Q: What is the target, and where is the site?

A: It is HNQ40_000283, a nucleoid-associated protein from Phycisphaeraceae, or possibly one domain of it. The site spans helical surface and neighbouring strand and loop residues. All structures and binding outcomes here are computed predictions, with no assay behind them.

Q: The target sequence is: MFDQMKNLKQLAGLMGNAGEIKAKFEAMQAELENKTAEADAGAGAVRVTVNGHLRVVGVHIDPAMTTALVGSGTEADKGMVEELIASATNAAMAKAQLMIKDEMASVTGGLNLPGMDQLMGG

The starting nanobody is: QVQLVESGGGLVQAGGSLRLSCAASGSSISSYVVGWYRQAPGKQRDFLAVIKSDGGTGYADSVKGRFTISRDNAKNTAYLQMNSLKVEDTAVYYCAAFLVRLGSPDYWGQGTQVTVSS

Backbone model:
């Protein structure tokens, strides 16, 4: 009986604050576009930057290192640089996903709303 | 896990030579790409030389013809032979090792000081 009444009060509170919750998530989404994560591969040969919308916003290739790695331009040497680009991209994406997860947890943890992770898809 | 330790740094007169060593422990670096880098005070770290697992080498233009990278897989060690040293070569010298594979970390040494006096 009392546990059911507490759950009904929590649901009513959620419905009463729906506008504030929507505003918080919209602000979070807007802020995430401007937050970035970076990763390197090959001791700095390649650096990739990804934002909180999982868009690649920058790729930096060290020209001296990549020229040295490519050497005479064999397919294997070119494949090495391509693999470093893929590795840095995947690492930057993973960091960005953690950044998004942490931002989501900060917003939902402050509200302590059951089921919010499922609603946000994450 | 790979641990890298540089040695062979020190004070040398301009025009002189030094040989730096990058000794690896923990695991073999025979499949690793090994690079040498340096950082002077107040400057960004510069790439110098790389040696690939197949023995292929590459050099930055600033050191080409003066510096030679090599490796001895039996000793699990890479080397940087530095000839015709100039005052502008004064820096902390670092080695690094990496695999070209998904999720492989880069390993860095602590650095060794090279000081070239006029």
């Amino acid at each position: 009986m009392f546990d059911q009444m507490k759950n009904l009060k929590q649901l009513a509170g959620l419905m009463g604050n729906a506008g504030e919750i929507k505003a918080k998530f919209e602000a979070m989404q807007a802020e995430l576009e401007n937050k970035t994560a970076e990763a390197d591969a090959g001791a700095g040969a390649v650096r990739v930057t990804v934002n909180g919308h999982l868009r690649v916003v920058g790729v930096h290739i060290d020209p001296a290192m990549t020229t040295a790695l490519v050497g005479s331009g064999t397919e294997a040497d070119k494949g090495m640089v391509e693999e470093l680009i893929a590795s840095a991209t995947n690492a930057a994406m993973a960091k960005a996903q953690l950044m998004i997860k942490d931002e989501m947890a900060s917003v939902t943890g402050g509200l302590n709303l059951p089921g919010m992770d499922q609603l946000m898809g994450g | 896990q790979v641990q890298l330790v540089e040695s062979g740094g020190g004070l040398v007169q301009a025009g002189g030579s030094l040989r730096l060593s990058c000794a690896a422990s923990g695991s073999s670096i025979s499949s690793y790409v090994v690079g040498w880098y340096r950082q002077a005070p107040g400057k960004q770290r510069d790439f110098l030389a790389v040696i690939k697992s197949d023995g292929g080498t590459g050099y930055a233009d600033s050191v080409k013809g003066r510096f030679t990278i090599s490796r001895d897989n039996a000793k699990n060690t890479a080397y940087l032979q530095m000839n015709s040293l100039k005052v502008e070569d004064t820096a902390v010298y670092y080695c690094a090792a990496f695999l070209v594979r998904l999720g492989s970390p880069d390993y860095w040494g602590q650095g060794t000081q090279v000081t070239v006096s006029s």

Numbering is sequential along each chain, with no antibody scheme. The first trial is F98L/G103V, both in the nanobody's CDR3. Phe98 packs against the target's Gly42, Ala43, Met65 and Leu84, while Gly103 grazes its Ser87. Is predicted binding weaker or stronger than at the start?

A: Weaker, most likely. Leu98 keeps only Gly42 and Ala43, Val103 finds no steady partner, and the nanobody's Lys52 stops packing on the target's Leu69. Leucine may be too small to span the patch the ring covers.

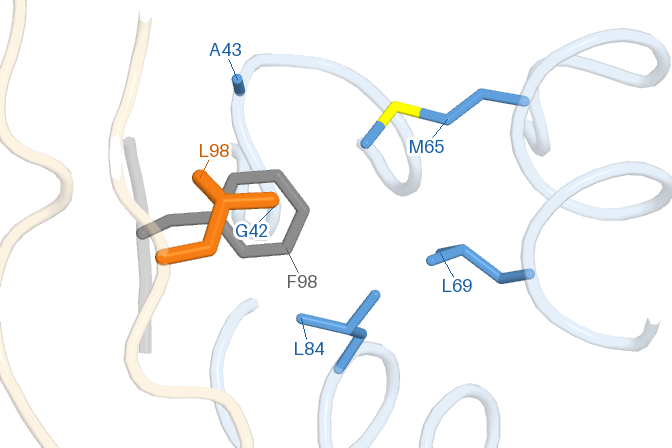
F98L near the target's Gly42, Ala43, Met65 and Leu84, with the old side chain gray, the new one orange and target residues blue. In every panel, a dashed line is a polar contact in that particular model; the text counts only contacts that most of the models share.

Q: G58A/F98L pairs that leucine with a substitution at CDR2's Gly58, which brushes the target's Ala68. Would predicted binding suffer?

A: Yes, severely, and no reliable pose emerges. The previous Leu98 variant still docks, so even a methyl at 58 may crowd the interface.

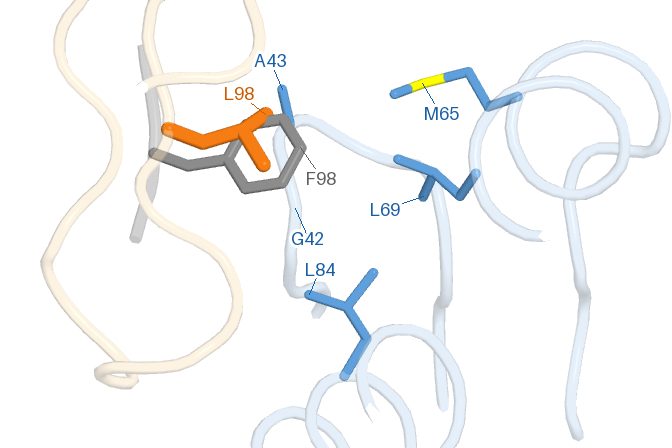
F98L with the target's Gly42, Ala43, Met65 and Leu84.

Q: In S31T/L102I, CDR1's Ser31 has no steady partner and CDR3's Leu102 rests on the target's Ser87. Is modelled binding tightened or loosened?

A: Seemingly neither, so the start remains the running best. Thr31 stays off the target. Ile102 adds its Ala86, but this exchange of similar hydrophobic residues apparently matters little.

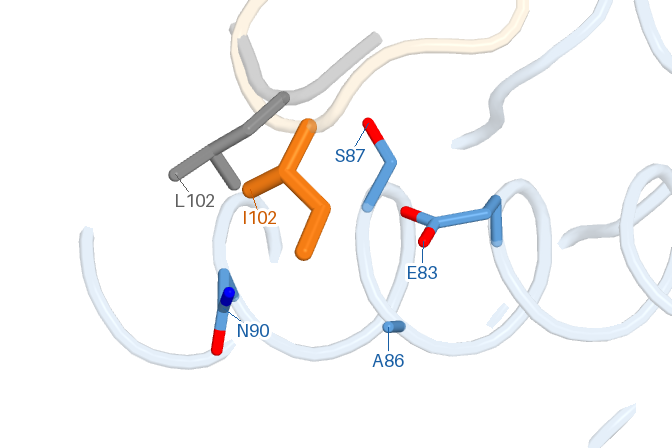
L102I with the target's Ala86 and Ser87.

Q: G58I/V100M replaces the glycine near the target's Ala68, and CDR3's Val100, which packs on its Met80, Glu83 and Leu84. How would you classify the predicted effect on binding?

A: Greatly decreased, with no dependable pose. Both substitutions add bulk, and either could hold the surfaces apart.

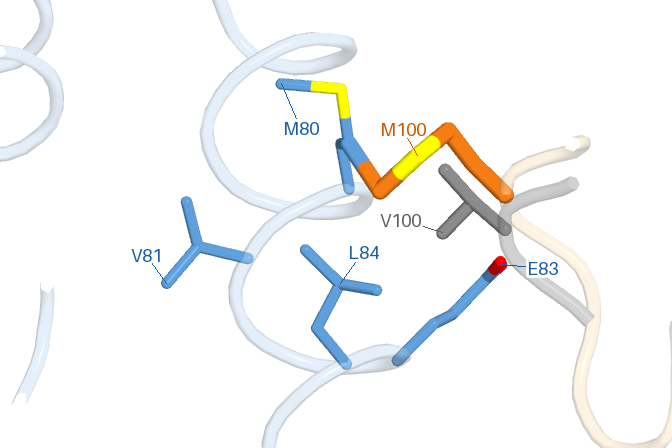
V100M with the target's Met80, Glu83 and Leu84.

Q: For V33F/A96N, CDR1's Val33 lightly touches the target's Leu69 and Met80, and CDR3's Ala96 skims its Ala43. Would I regret ordering it?

A: Probably; predicted binding gets much worse. Both new residues pack against those same partners, but the nanobody's Phe98 loses the target's Leu84. The extra bulk may displace better packing.

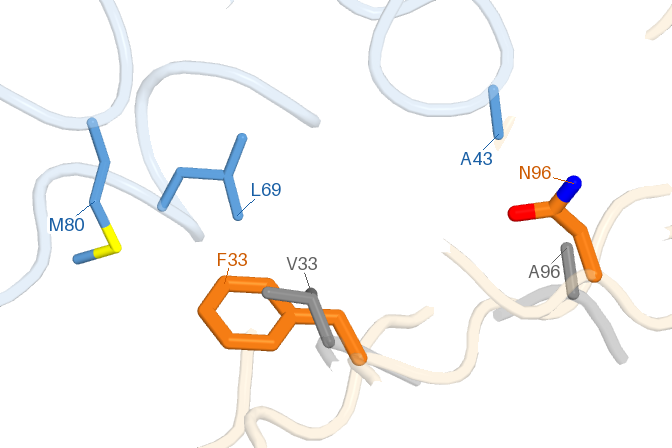
V33F/A96N with the target's Ala43, Leu69 and Met80.

Q: G58E/F98H alters the glycine beside the target's Ala68 and the ring over its Gly42, Ala43, Met65 and Leu84. Is binding expected to be weaker or stronger than the running best?

A: Far weaker, most likely, and the placement is uncertain. A charged side chain at 58 and a smaller, polar ring at 98 could each suit this nonpolar surface poorly.

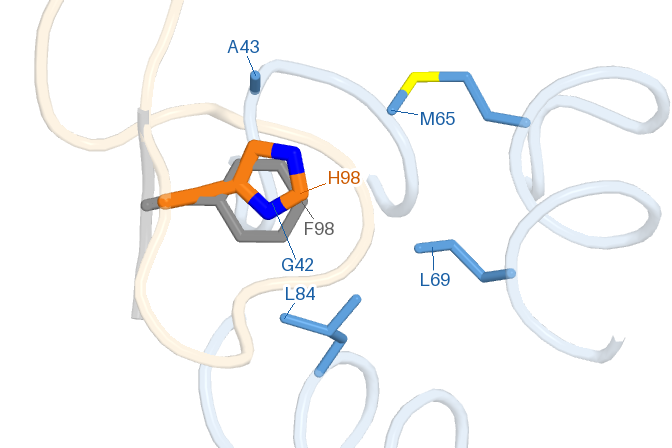
F98H laid onto the earlier design's pose, with the target's Gly42, Ala43, Met65 and Leu84.

Q: K52Q/F98S replaces that ring and CDR2's Lys52. The lysine forms a salt bridge with the target's Asp77, hydrogen-bonds to its Leu69 backbone, and packs on Leu69 and Met80. Would predicted binding suffer?

A: Yes, badly, with no trustworthy pose. Glutamine cannot form the salt bridge and serine offers little to pack with, so two anchors are probably lost together.

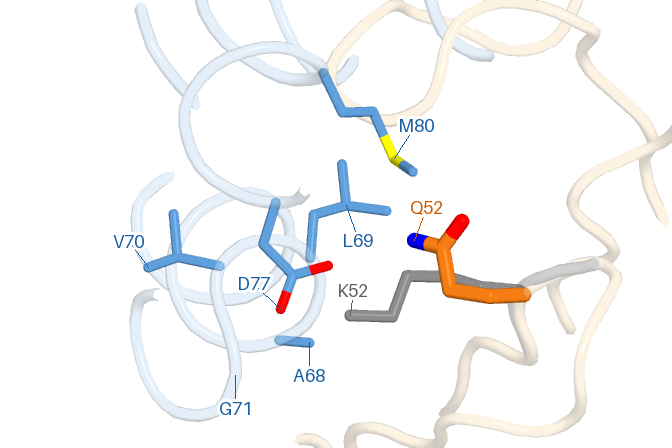
K52Q laid onto the earlier design's pose, with the target's Leu69, Asp77 and Met80.

Q: In V50I/R101T, CDR2's Val50 lies against the target's Ala68 and Leu69, and CDR3's Arg101 just reaches its Ser87. Is modelled binding tightened or loosened?

A: Seemingly neither, and the start stays. Both new residues keep the same contacts. Position 50 appears to have room for another carbon, and the arginine's charge seems dispensable.

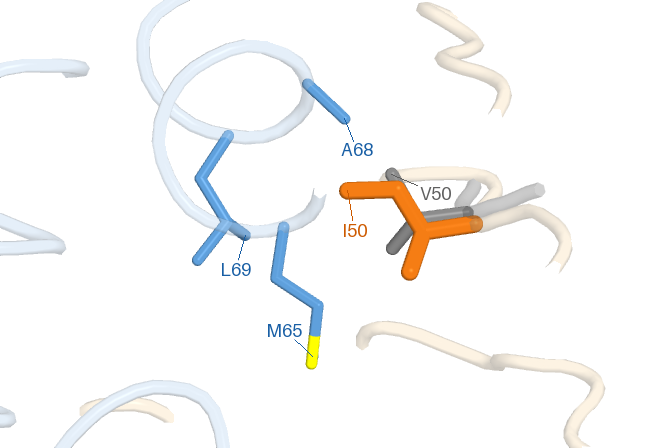
V50I with the target's Ala68 and Leu69.

Q: L102N/D106N changes CDR3 twice. Leu102 rests on the target's Ser87, while Asp106 packs on its Ala43 and hydrogen-bonds to that backbone. How would you classify the predicted effect on binding?

A: Increased, making this the running best. Asn102 packs on and hydrogen-bonds to the target's Asn90. Asn106 keeps Ala43 and adds hydrogen bonds to Asp40 and the Gly42 backbone. An amide can donate hydrogen bonds and avoids repelling Asp40, which may help, though neither substitution is tested alone.

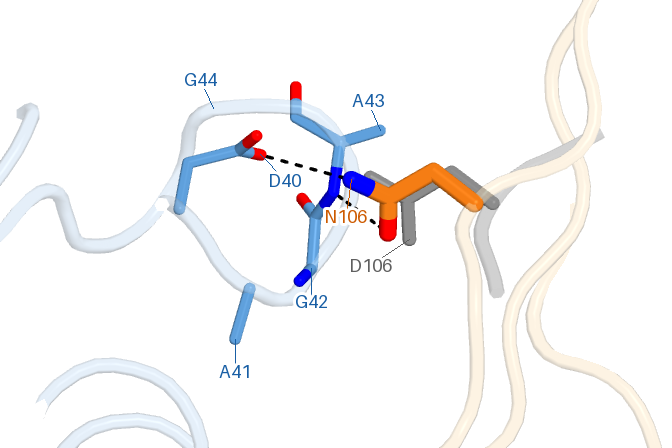
D106N with the target's Asp40, Gly42 and Ala43.

Q: On that design comes V50L/F98Y. Val50 contacts the target's Ala68 and Leu69, and Phe98 now covers its Gly42, Ala43 and Leu84. Would I regret ordering it?

A: No, predicted binding improves, and both substitutions join the running best. Leu50 and Tyr98 keep those partners, and the nanobody's Val33 now packs on the target's Leu69. Slightly larger residues may fit more snugly, but the contacts don't show which matters.

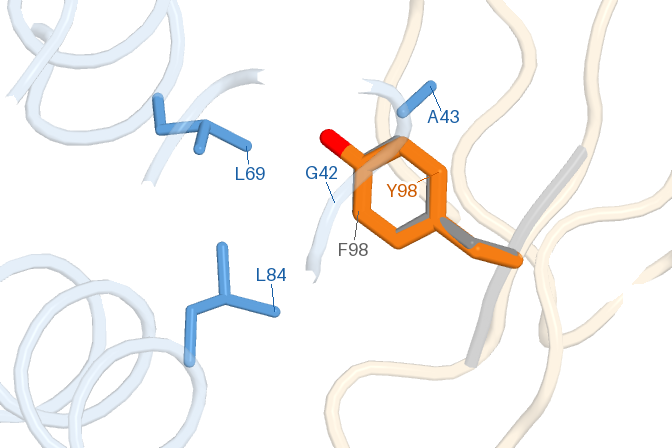
F98Y with the target's Gly42, Ala43 and Leu84.

Q: In S31T/G103L, Ser31 is still off the target, and Gly103 now hydrogen-bonds through its backbone to the target's Ser87. Is binding expected to be weaker or stronger than the running best?

A: Probably neither, so nothing is carried forward. Thr31 finds no partner. Leu103 keeps the bond and packs on the target's Asn90 and Ala91, while the nanobody's Arg101 backbone also bonds to Ser87. The added contacts bring no evident gain.

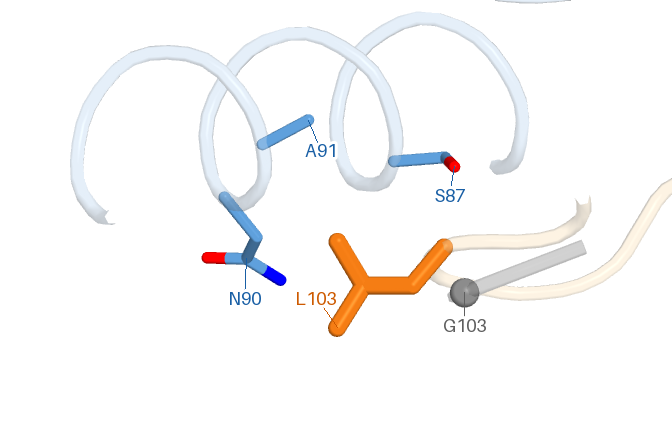
G103L with the target's Ser87, Asn90 and Ala91.

Q: K52W/N102G replaces the lysine holding the target's Leu69, Asp77 and Met80, and the asparagine that bonds to its Asn90 and, by backbone, Glu83. Would predicted binding suffer?

A: Yes, greatly, and no pose is convincing. Tryptophan, like glutamine, lacks the charge to pair with Asp77, and glycine has no side chain for Asn90. Either loss could contribute.

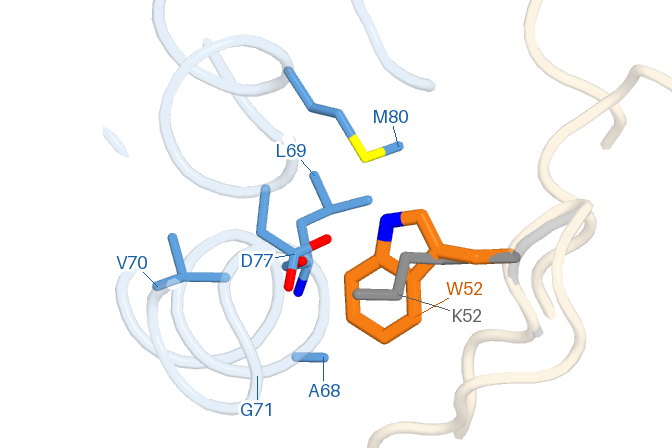
K52W laid onto the earlier design's pose, with the target's Leu69, Asp77 and Met80.

Q: With V100P/G103S, Val100 starts against the target's Met80, Glu83 and Leu84, and Gly103 bonded to its Ser87. Is modelled binding tightened or loosened?

A: Seemingly neither, and the running best stands. Pro100 keeps only Met80, but Ser103 preserves the backbone bond. The nanobody's Asn102 gains packing on the target's Ala86 and a bond to its Ser87 backbone, perhaps compensating.

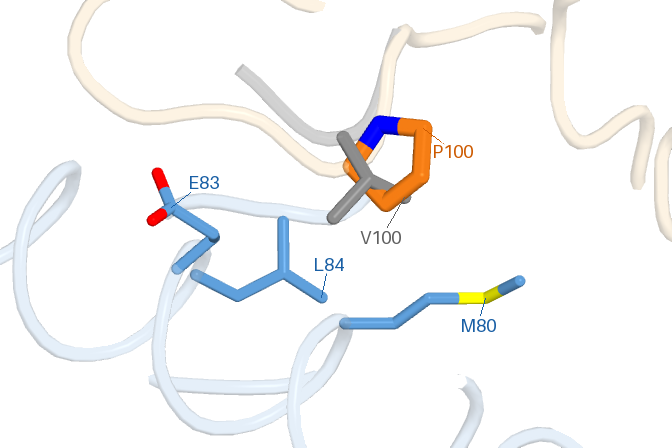
V100P with the target's Met80, Glu83 and Leu84.

Q: Y98M/V100I replaces the tyrosine on the target's Gly42, Ala43 and Leu84, and the valine on its Met80, Glu83 and Leu84. How would you classify the predicted effect on binding?

A: Greatly decreased. Met98 loses Leu84 and Ile100 loses Glu83. The nanobody's Phe47 leaves the target's Ala68, and the bonds from Asn102 to Asn90 and Gly103 to Ser87 vanish. Losing the ring and enlarging its neighbour may shift CDR3.

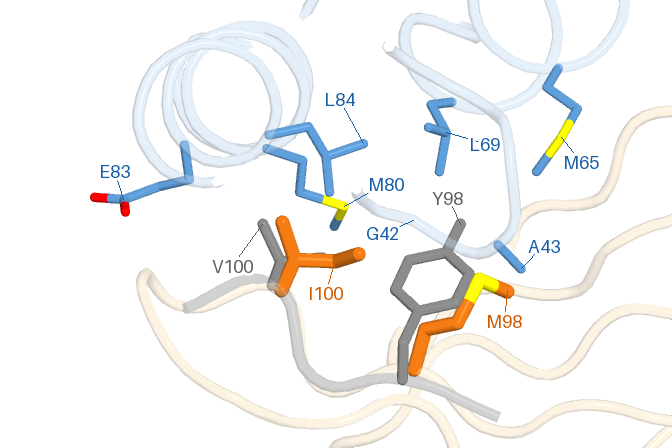
Y98M/V100I with the target's Gly42, Ala43, Met80, Glu83 and Leu84.

Q: Y98M/N106Y pairs that methionine with a substitution at Asn106, which bonds to the target's Asp40 and the Gly42 and Ala43 backbone. Would I regret ordering it?

A: Probably; predicted binding gets worse. Met98 touches only Gly42. Tyr106 keeps the Asp40 bond and packs along Asp40 to Ala43, but loses the backbone bonds. The nanobody's Tyr37 trades packing on Ala43 for a bond to its backbone, and Ser104 bonds to Ser87. Asn102 and Gly103 again lose their bonds to Asn90 and Ser87, suggesting that the ring at 98 helps position the loop.

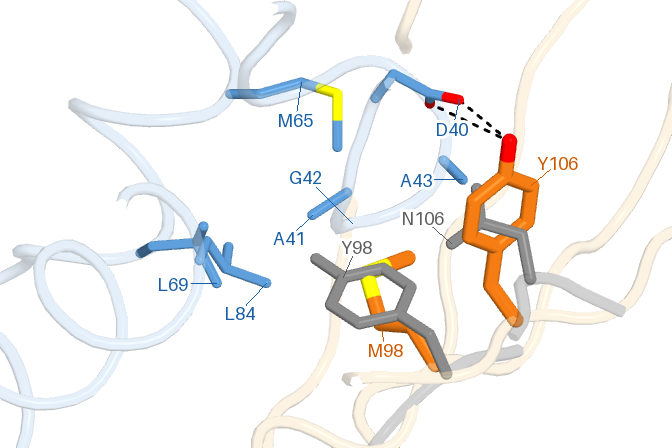
Y98M/N106Y with the target's Asp40, Gly42, Ala43 and Leu84.

Q: G58T/Y98H changes the glycine near the target's Ala68 and the tyrosine on its Gly42, Ala43 and Leu84. Is binding expected to be weaker or stronger than the running best?

A: Far weaker, most likely, without a credible pose. Every replacement of Gly58 shares this result, suggesting little room there, although each comes with another substitution.

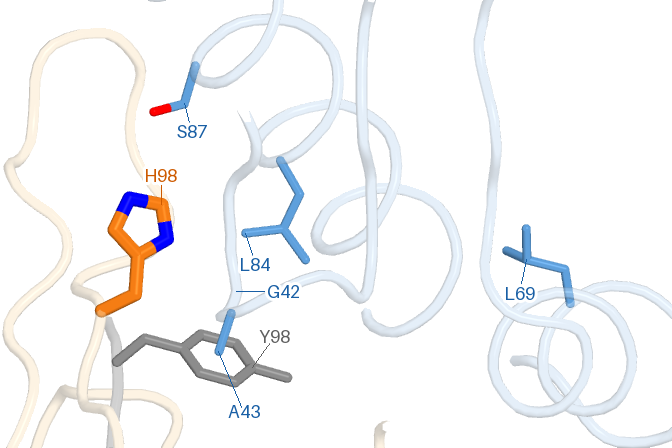
Y98H with the target's Gly42, Ala43 and Leu84.

Q: Which design is best overall?

A: The one carrying V50L/F98Y/L102N/D106N, predicted to bind far better than the start, with a confidently modelled interface. Its sequence is: QVQLVESGGGLVQAGGSLRLSCAASGSSISSYVVGWYRQAPGKQRDFLALIKSDGGTGYADSVKGRFTISRDNAKNTAYLQMNSLKVEDTAVYYCAAYLVRNGSPNYWGQGTQVTVSS

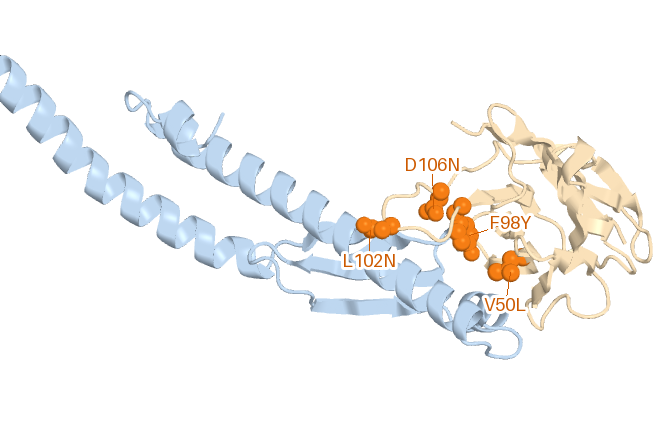
The whole final complex, target pale blue and binder pale orange, with side chains that differ from the start as orange spheres.

Q: What does this target want from a binder?

A: The predictions favor a hydrophobic centre with polar edges. The nanobody's framework residues Tyr37, Phe47 and Trp108 together cover the target's Ala43, Ala64, Met65 and Ala68. Val33 and an aliphatic residue at 50 meet its Leu69. Position 98 favors tyrosine or phenylalanine bridging Gly42, Ala43 and Leu84, beside a compact valine or proline at 100 on Met80.

At the edges, the predictions favor Lys52 against the target's Asp77, and asparagines at 102 and 106 bonding to its Asn90 and the Asp40 to Ala43 stretch. Positions 31 and 101 tolerate threonine, and 103 accepts leucine or serine in the improved design.

Judging from paired substitutions, avoid a side chain at 58, losing the charge at 52, smaller or nonaromatic residues at 98, and extra bulk at 33, 96 or 100.